The target is a bacterial Smr domain-containing protein.

Target sequence: MEPIELPIDGVLDLHTFHPKDVPDLLTDYFTECVRRNIFSVRIIHGKGKGILKKKVRGCLKRSDLVISFREAPGDAGGWGATLVELRCPG

Starting nanobody, numbered sequentially along the chain: EVQLVESGGGLVQPGGSLTLSCAASGFKSRLYIRAWYRQAPGKKRELVAAINFFGTTSYMDSVKGRFTISRDNAKNSVYLQMNSLRAEDTAVYYCARMRPFSSADKSWGQGTLVTVSS

In silico complex, binder last:
């Protein structure tokens, strides 16, 4: 049976998702990342008009799992991506 | 409360067709992988078909070309069209939902019996 789950490797590409789905997807993704001891995550949202970027960053500000976030460096996506540090339990 | 309710099972002749339906409530269907599993007596429950958030489908080899999974997110429902049924398709069929990033958190329906017999 072919795997149908999305990969959990610390990189989440959201540019194809609808902005209204972003909060639930980030919560699910971050929860699974923490469970797998992945605490450095790169969220790809794209550079366009910034609608998705603003939605993502709003969610990051509200999330109990997020310590900090910053713009990705140019070689990791620049304005099209956000680097996120997640809270390690304990 | 999450609820998954299967319907459409029954007795059918070899070569016949059935459509299974699964109505769901208590979660946002568009964010979950939706799936059909089946369990024959004395066998482990096995994944038959799944459909993810993007509409990508996956099928077990023995049903490929005969079964089609589809979803209607507005009705929070998933369907399994079963054609060219064979005796080995006899099983209790279960509707399931799974998180997009982990299959460990599954919810199941009560099941609907499909019997393929002469």

All structures and effects described here came from computational prediction, and none was confirmed by experiment.

## Step 1: CDR1 charges

Lys28→Thr/Arg30→Asn/Arg34→Met ranked lower than the starting nanobody and was dropped. It removed positive charge from CDR1, but neither design could be placed reliably on the target, so no specific contact explained the decline.

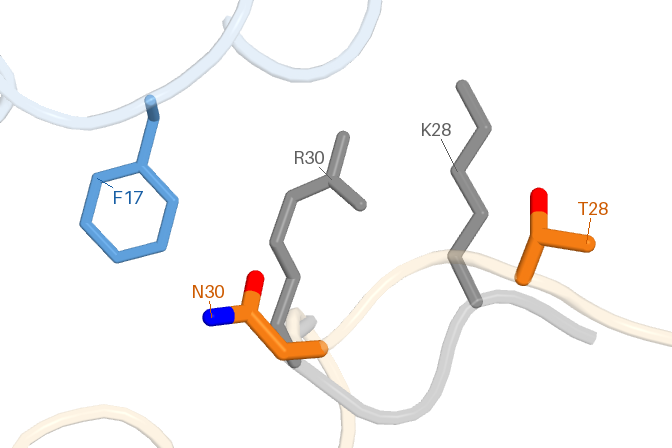
Arg30→Asn and Lys28→Thr near target Phe17, with the old binder laid onto the new pose (old side chains gray, new ones orange, target residues blue). Only one of the repeated predictions is pictured each time, with dashes for its possible hydrogen bonds; some don't hold up in repeat predictions, and the text doesn't count them.

## Step 2: Position 58

Ser58→Lys left the ranking about the same. The binding mode was uncertain with either a small hydroxyl or a long, charged side chain at this CDR2 position, and the starting sequence stayed.

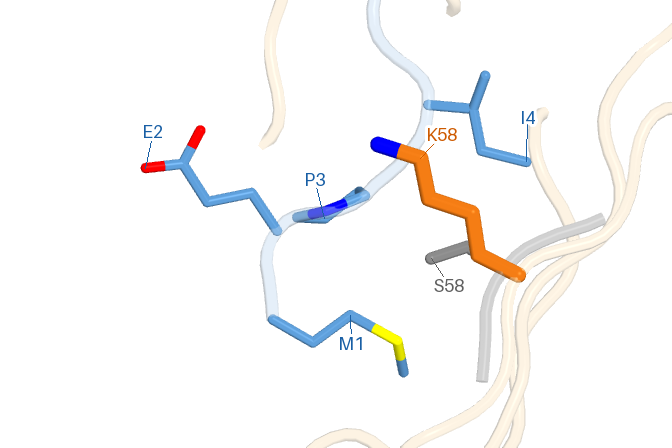
Ser58→Lys beside target Met1, Glu2, Pro3 and Ile4.

## Step 3: Positions 53, 101 and 103

Phe53→Tyr/Phe101→Gln/Ser103→Val was predicted to impair binding and was discarded. CDR2 gained a hydroxyl, while CDR3 traded a ring for an amide and a serine for a branched hydrophobe. With no dependable placement before or after, the cause remained unclear.

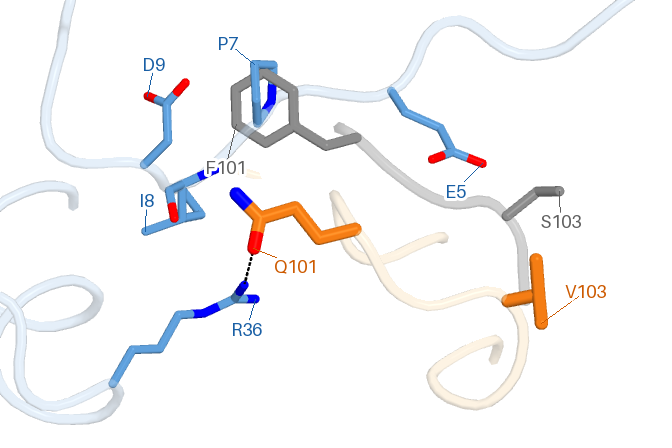
Phe101→Gln and Ser103→Val near target Glu5, Pro7, Ile8, Asp9 and Arg36, with the old binder laid onto the new pose.

## Step 4: Position 102

Ser102→Thr in CDR3 was computed to be roughly neutral. The variant could be placed on the target, with its threonine against target Glu32, but that brought no clear advantage and it was not kept.

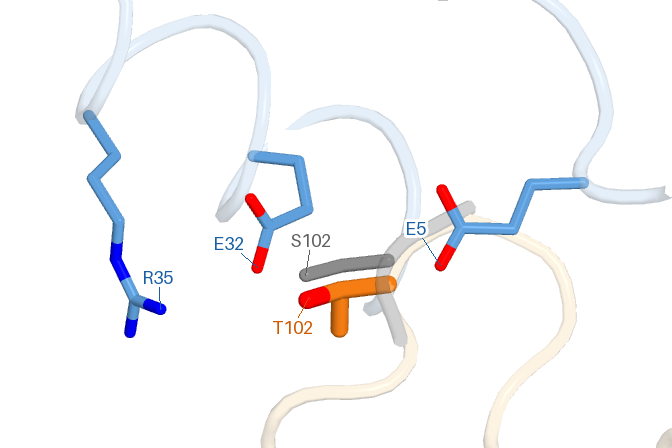
Ser102→Thr with target Glu5, Glu32 and Arg35.

## Step 5: Position 53

Phe53→Pro increased predicted affinity and became the best design so far. Where the parent had no settled binding mode, this CDR2 proline rested against target Leu6 and Phe17. Proline is compact, nonpolar and restricts the backbone, so it may have shaped the loop to fit these hydrophobic residues.

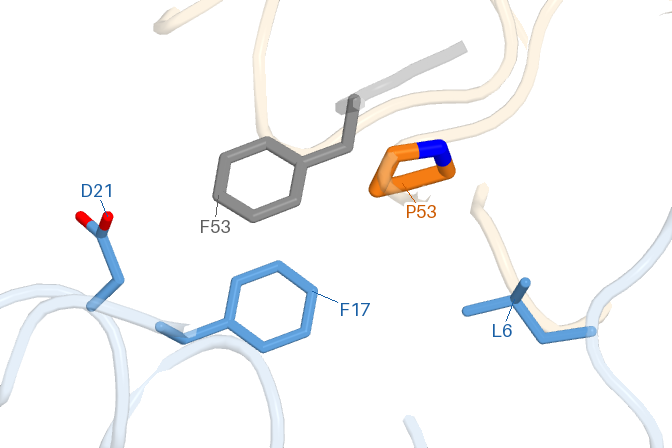
Phe53→Pro with target Leu6, Phe17 and Asp21.

## Step 6: Positions 30, 57 and 101

Arg30→Lys/Thr57→Arg/Phe101→Ser ranked far lower and was rejected. Beforehand, Arg30 in CDR1 formed a salt bridge with target Asp21, and Thr57 in CDR2 grazed target Ile4. Phe101 in CDR3 sat among target Leu6, Ile8, Leu12, Asp28, Tyr29 and Glu32.

The variant could no longer be positioned reliably. Serine cannot fill a largely hydrophobic pocket as a phenyl ring does, which made it the likeliest cause, although the substitutions were not separated.

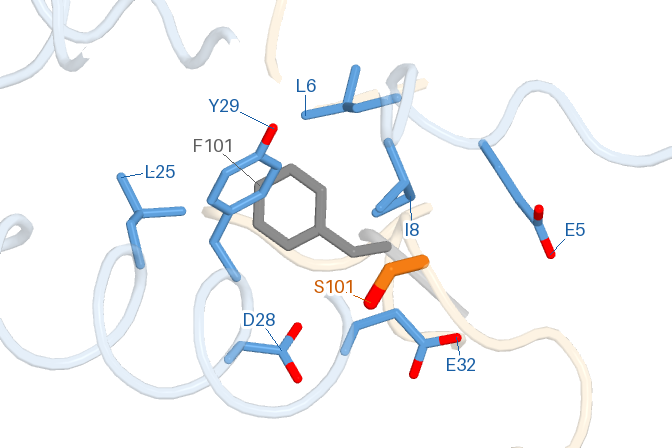
Phe101→Ser among target Leu6, Ile8, Leu25, Asp28 and Tyr29, with the variant laid onto the earlier pose.

## Step 7: Positions 58, 103 and 106

Ser58→Trp/Ser103→Gly/Lys106→Arg was predicted to improve binding, and all three were carried forward. In CDR2, Ser58 had contacted target Ile4, whereas the broad indole also covered target Pro3. In CDR3, Gly103 gave up serine's hydrogen bonds to target Glu5, and Arg106 made a salt bridge with target Glu2 where lysine had no steady partner.

Elsewhere, binder Ser102 and the backbone of Phe101 gained hydrogen bonds to target Asp28, while binder Leu47, Asn52 and Pro53 lost some packing. The gain could not be assigned to any one substitution.

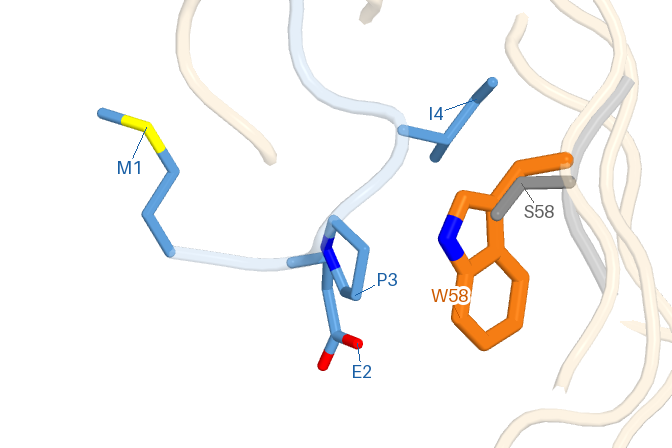
Ser58→Trp beside target Met1, Glu2, Pro3 and Ile4.

## Step 8: Positions 30, 52 and 98

With Arg30→Tyr/Asn52→Ile/Met98→His, predicted affinity decreased sharply, and the set was dropped. Arg30 had paired with target Asp21, despite the like charge of target Lys20 nearby. Asn52 in CDR2 had only brushed target Ile4 and Leu6, and Met98 in CDR3 had no consistent contact. The variant's placement was uncertain, so the loss of arginine's salt bridge was only a plausible explanation.

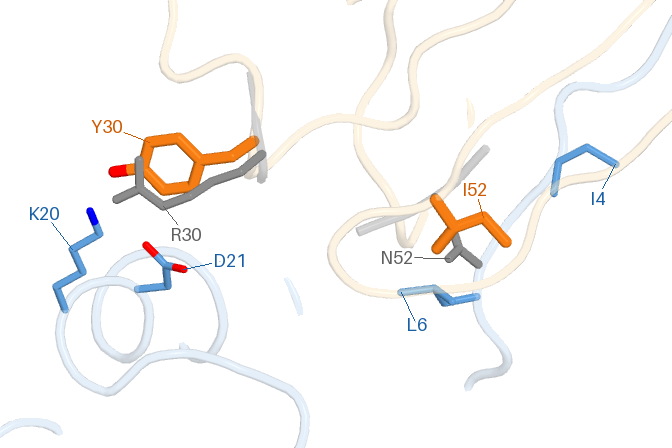
Arg30→Tyr and Asn52→Ile with target Ile4, Leu6, Lys20 and Asp21.

## Step 9: Position 31

Leu31→Ile ranked higher and was kept. Both isomers lay against target Asp21, Asp24 and Leu25, so the contacts did not explain the gain. Isoleucine branches closer to the backbone and may have fitted CDR1 more snugly against this helix.

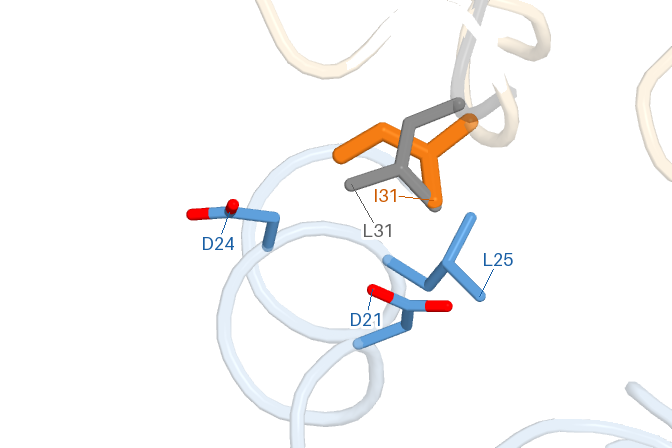
Leu31→Ile against target Asp21, Asp24 and Leu25.

## Step 10: Positions 50, 99 and 101

Ala50→Tyr/Arg99→Ser/Phe101→Ser was computed to be strongly unfavorable and was not retained. Ala50 in CDR2 had touched target Ile4, Arg99 in CDR3 had leaned on target Asp28, and Phe101 had filled its pocket. Afterward, no reliable binding mode remained. Sharing Phe101→Ser with step 6 pointed again to the missing ring, though a bulky Tyr50 could also have crowded the interface.

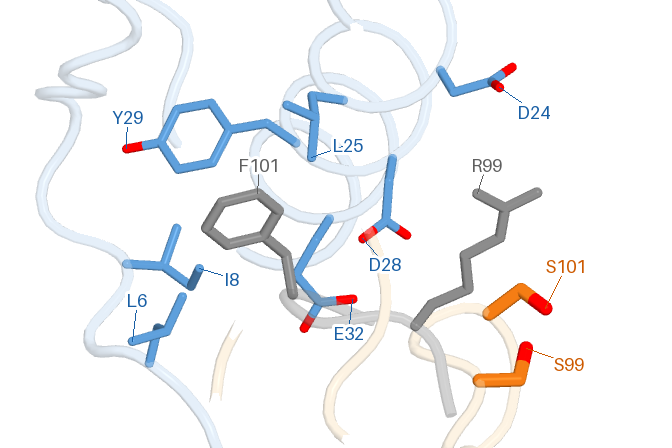
Phe101→Ser and Arg99→Ser near target Leu6, Ile8, Asp24, Asp28 and Tyr29, with the variant laid onto the earlier pose.

## Step 11: Position 58

Trp58→Lys left predicted affinity essentially unchanged, and tryptophan stayed. Lysine kept the contact with target Ile4 but lost target Pro3, which binder Met98 picked up. Its long aliphatic stem perhaps stood in for part of the indole, suggesting that an aromatic ring was not required here.

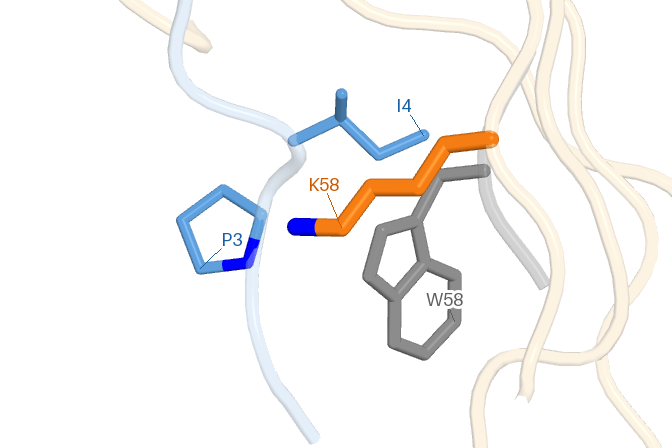
Trp58→Lys beside target Pro3 and Ile4.

## Step 12: Position 102

Ser102→His was predicted to impair binding severely, so serine remained. Its hydroxyl had hydrogen-bonded to target Asp28, whereas histidine lay against target Glu32. The backbone of binder Phe101 also lost its bond to Asp28, and binder Trp58 lost contact with target Ile4.

Binder Arg99 switched from packing against Asp28 to a salt bridge with it, which did not compensate. This single substitution suggested that a bulky ring here disrupted the close hydrogen bonding between CDR3 and the helix.

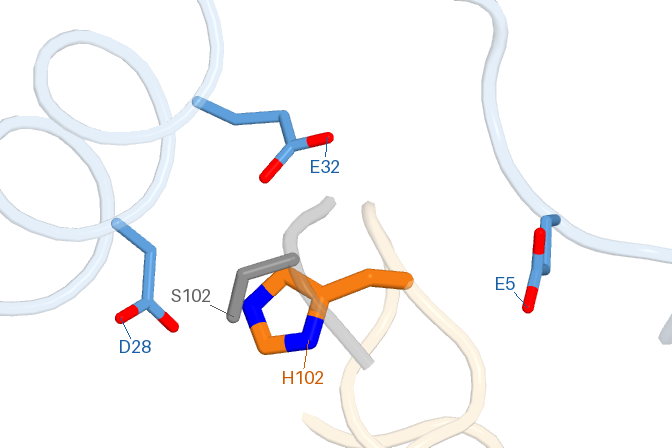
Ser102→His with target Glu5, Asp28 and Glu32.

## Step 13: Positions 28, 54 and 101

Lys28→Glu/Phe54→Ile/Phe101→Trp ranked lower than the best design so far and was set aside. The CDR1 charge reversal removed a salt bridge with target Asp24. In CDR2, Ile54 still reached target Leu6 but no longer Phe17.

Trp101 stayed in the pocket, adding target Leu25 and Glu32 and a hydrogen bond to the backbone of target Pro7. However, it lost target Ile8 and the backbone hydrogen bond to target Asp28. Any of these losses could have outweighed the gains.

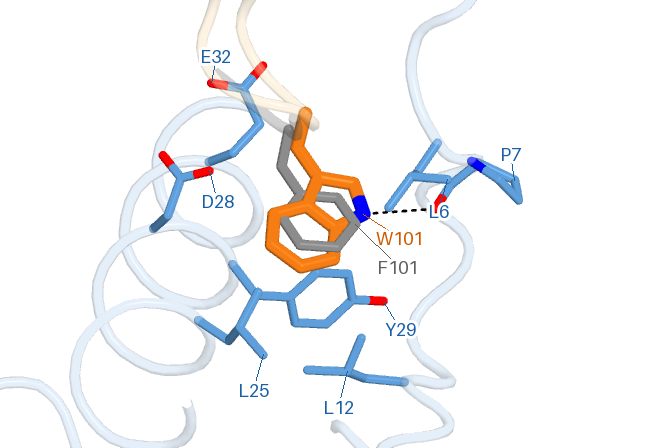
Phe101→Trp among target Leu6, Pro7, Leu12, Leu25, Asp28, Tyr29 and Glu32.

## Step 14: Positions 31, 99 and 101

Ile31→Leu/Arg99→Tyr/Phe101→Tyr greatly decreased predicted affinity and was rejected. Binder residue 31 moved from the helix to target Thr16 and Phe17, and residue 99 from target Asp28 to Asp24. Tyr101 kept the pocket's hydrophobic contacts but lost both packing and hydrogen bonding with Asp28.

Binder Pro100 gained a backbone hydrogen bond with target Leu6, while binder Pro53 left target Phe17. Reversing step 9 and disengaging from Asp28 probably both contributed.

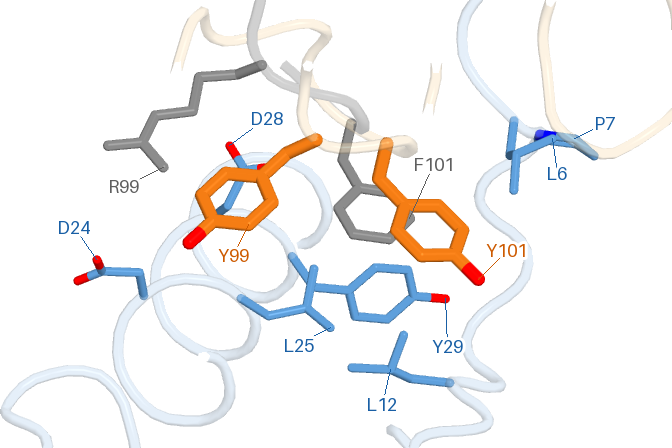
Phe101→Tyr and Arg99→Tyr with target Leu6, Leu12, Asp24, Asp28 and Tyr29.

## Step 15: Positions 56, 99 and 102

Thr56→Asp/Arg99→Leu/Ser102→Thr was computed to be favorable and became the best design so far. Asp56 in CDR2 skimmed target Leu6, where threonine had no stable contact, and Leu99 rested on target Asp28 as arginine had. Binder Arg30 lost some packing against target Asp21 but kept its salt bridge.

Thr102 preserved serine's hydrogen bond to Asp28, added a backbone one, and nestled against target Asp28, Thr31 and Glu32. A retained hydroxyl plus a methyl group plausibly suited this site. Still, the same substitution was neutral in step 4, so any benefit may have depended on other changes.

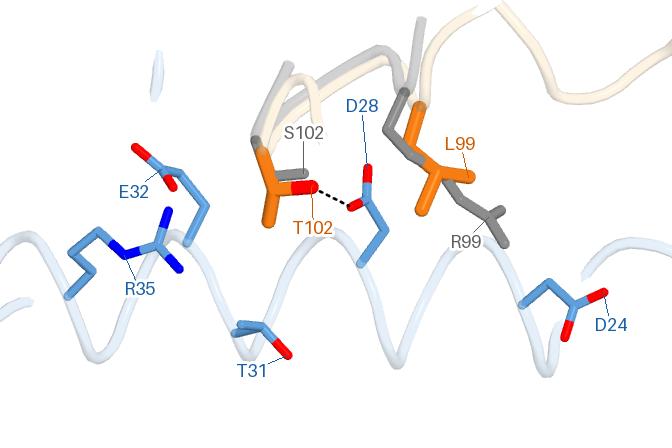
Ser102→Thr and Arg99→Leu with target Asp24, Asp28, Thr31, Glu32 and Arg35.

## Step 16: Position 53

Pro53→Gly was predicted to impair binding, and proline stayed. Glycine lost the contact with target Phe17. Farther away, binder Lys28 lost its salt bridge to target Asp24 and its hydrogen bond to the backbone of target Lys20, although binder Arg30 regained packing with target Asp21. Together with step 5, this suggested that the site favored a compact, rigid residue over a large or flexible one.

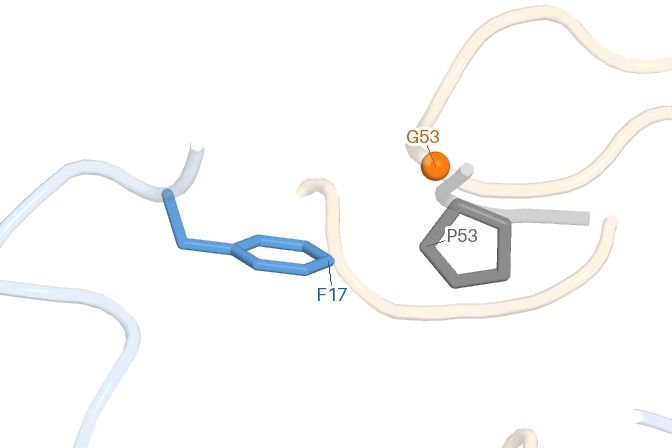
Pro53→Gly beside target Phe17.

## Step 17: Positions 52, 54 and 99

Asn52→Arg/Phe54→Tyr/Leu99→Thr ranked much lower and was not adopted. Arg52 engaged target Ile4 more fully than asparagine had, and Thr99 remained against target Asp28. Tyr54 kept target Phe17 but left Leu6 for His18, hydrogen-bonding to that residue's backbone and to target Asp21.

The whole nanobody shifted, gaining contacts with target Glu2, Ile4 and Leu6, while binder Lys28 lost its polar links and Pro53 lost target Phe17. The new interactions apparently did not repay the loss of the earlier arrangement.

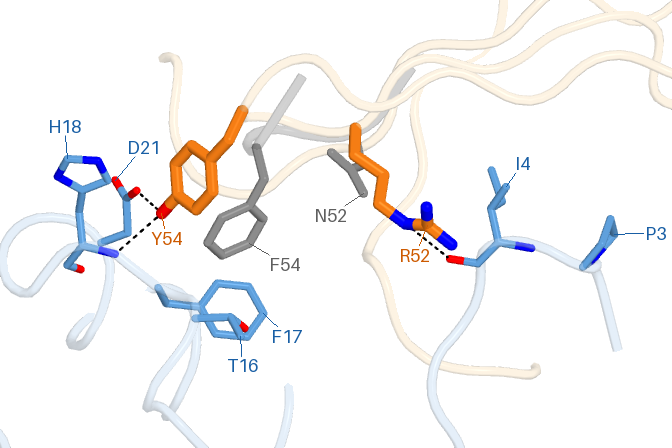
Phe54→Tyr and Asn52→Arg near target Ile4, Phe17, His18 and Asp21, with the old binder laid onto the new pose.

## The final design

The best design overall came from step 15 and carried Leu31→Ile/Phe53→Pro/Thr56→Asp/Ser58→Trp/Arg99→Leu/Ser102→Thr/Ser103→Gly/Lys106→Arg. It ranked far higher than the start, with moderate confidence in its predicted interface.

Final sequence: EVQLVESGGGLVQPGGSLTLSCAASGFKSRIYIRAWYRQAPGKKRELVAAINPFGDTWYMDSVKGRFTISRDNAKNSVYLQMNSLRAEDTAVYYCARMLPFTGADRSWGQGTLVTVSS

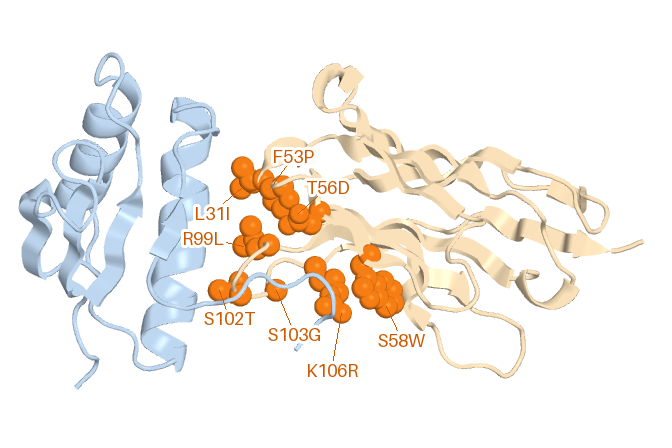
The final complex, with the target pale blue, the binder pale orange and side chains that differ from the start as orange spheres.

## What this target wants from a binder

In CDR3, the predictions favored Phe101 in the pocket formed by target Leu6, Ile8, Leu12 and Tyr29, with its backbone hydrogen-bonded to target Asp28. Next to it, they favored a small hydroxyl residue at 102 that also bonded to Asp28. Either leucine or arginine at 99 could lie against that same aspartate.

In CDR1, the preferred pattern was Lys28 and Arg30 pairing with target Asp24 and Asp21, with hydrophobic Ile31 against the same helix. CDR2 supplied nonpolar surface: Pro53 met target Phe17, and Phe54 met target Leu6 and Phe17. Binder Ile33, Leu47, Ala50 and Trp58 together covered target Pro3 and Ile4, and lysine was tolerated at 58.

The clearest things to avoid, from single substitutions, were histidine at 102 and glycine or phenylalanine at 53. Every variant that replaced Phe101, Phe54, Lys28 or Arg30 also ranked lower, although always alongside other substitutions. Overall, the predictions favored keeping the pocket filled and the helix's aspartates paired over trading those interactions for new contacts elsewhere.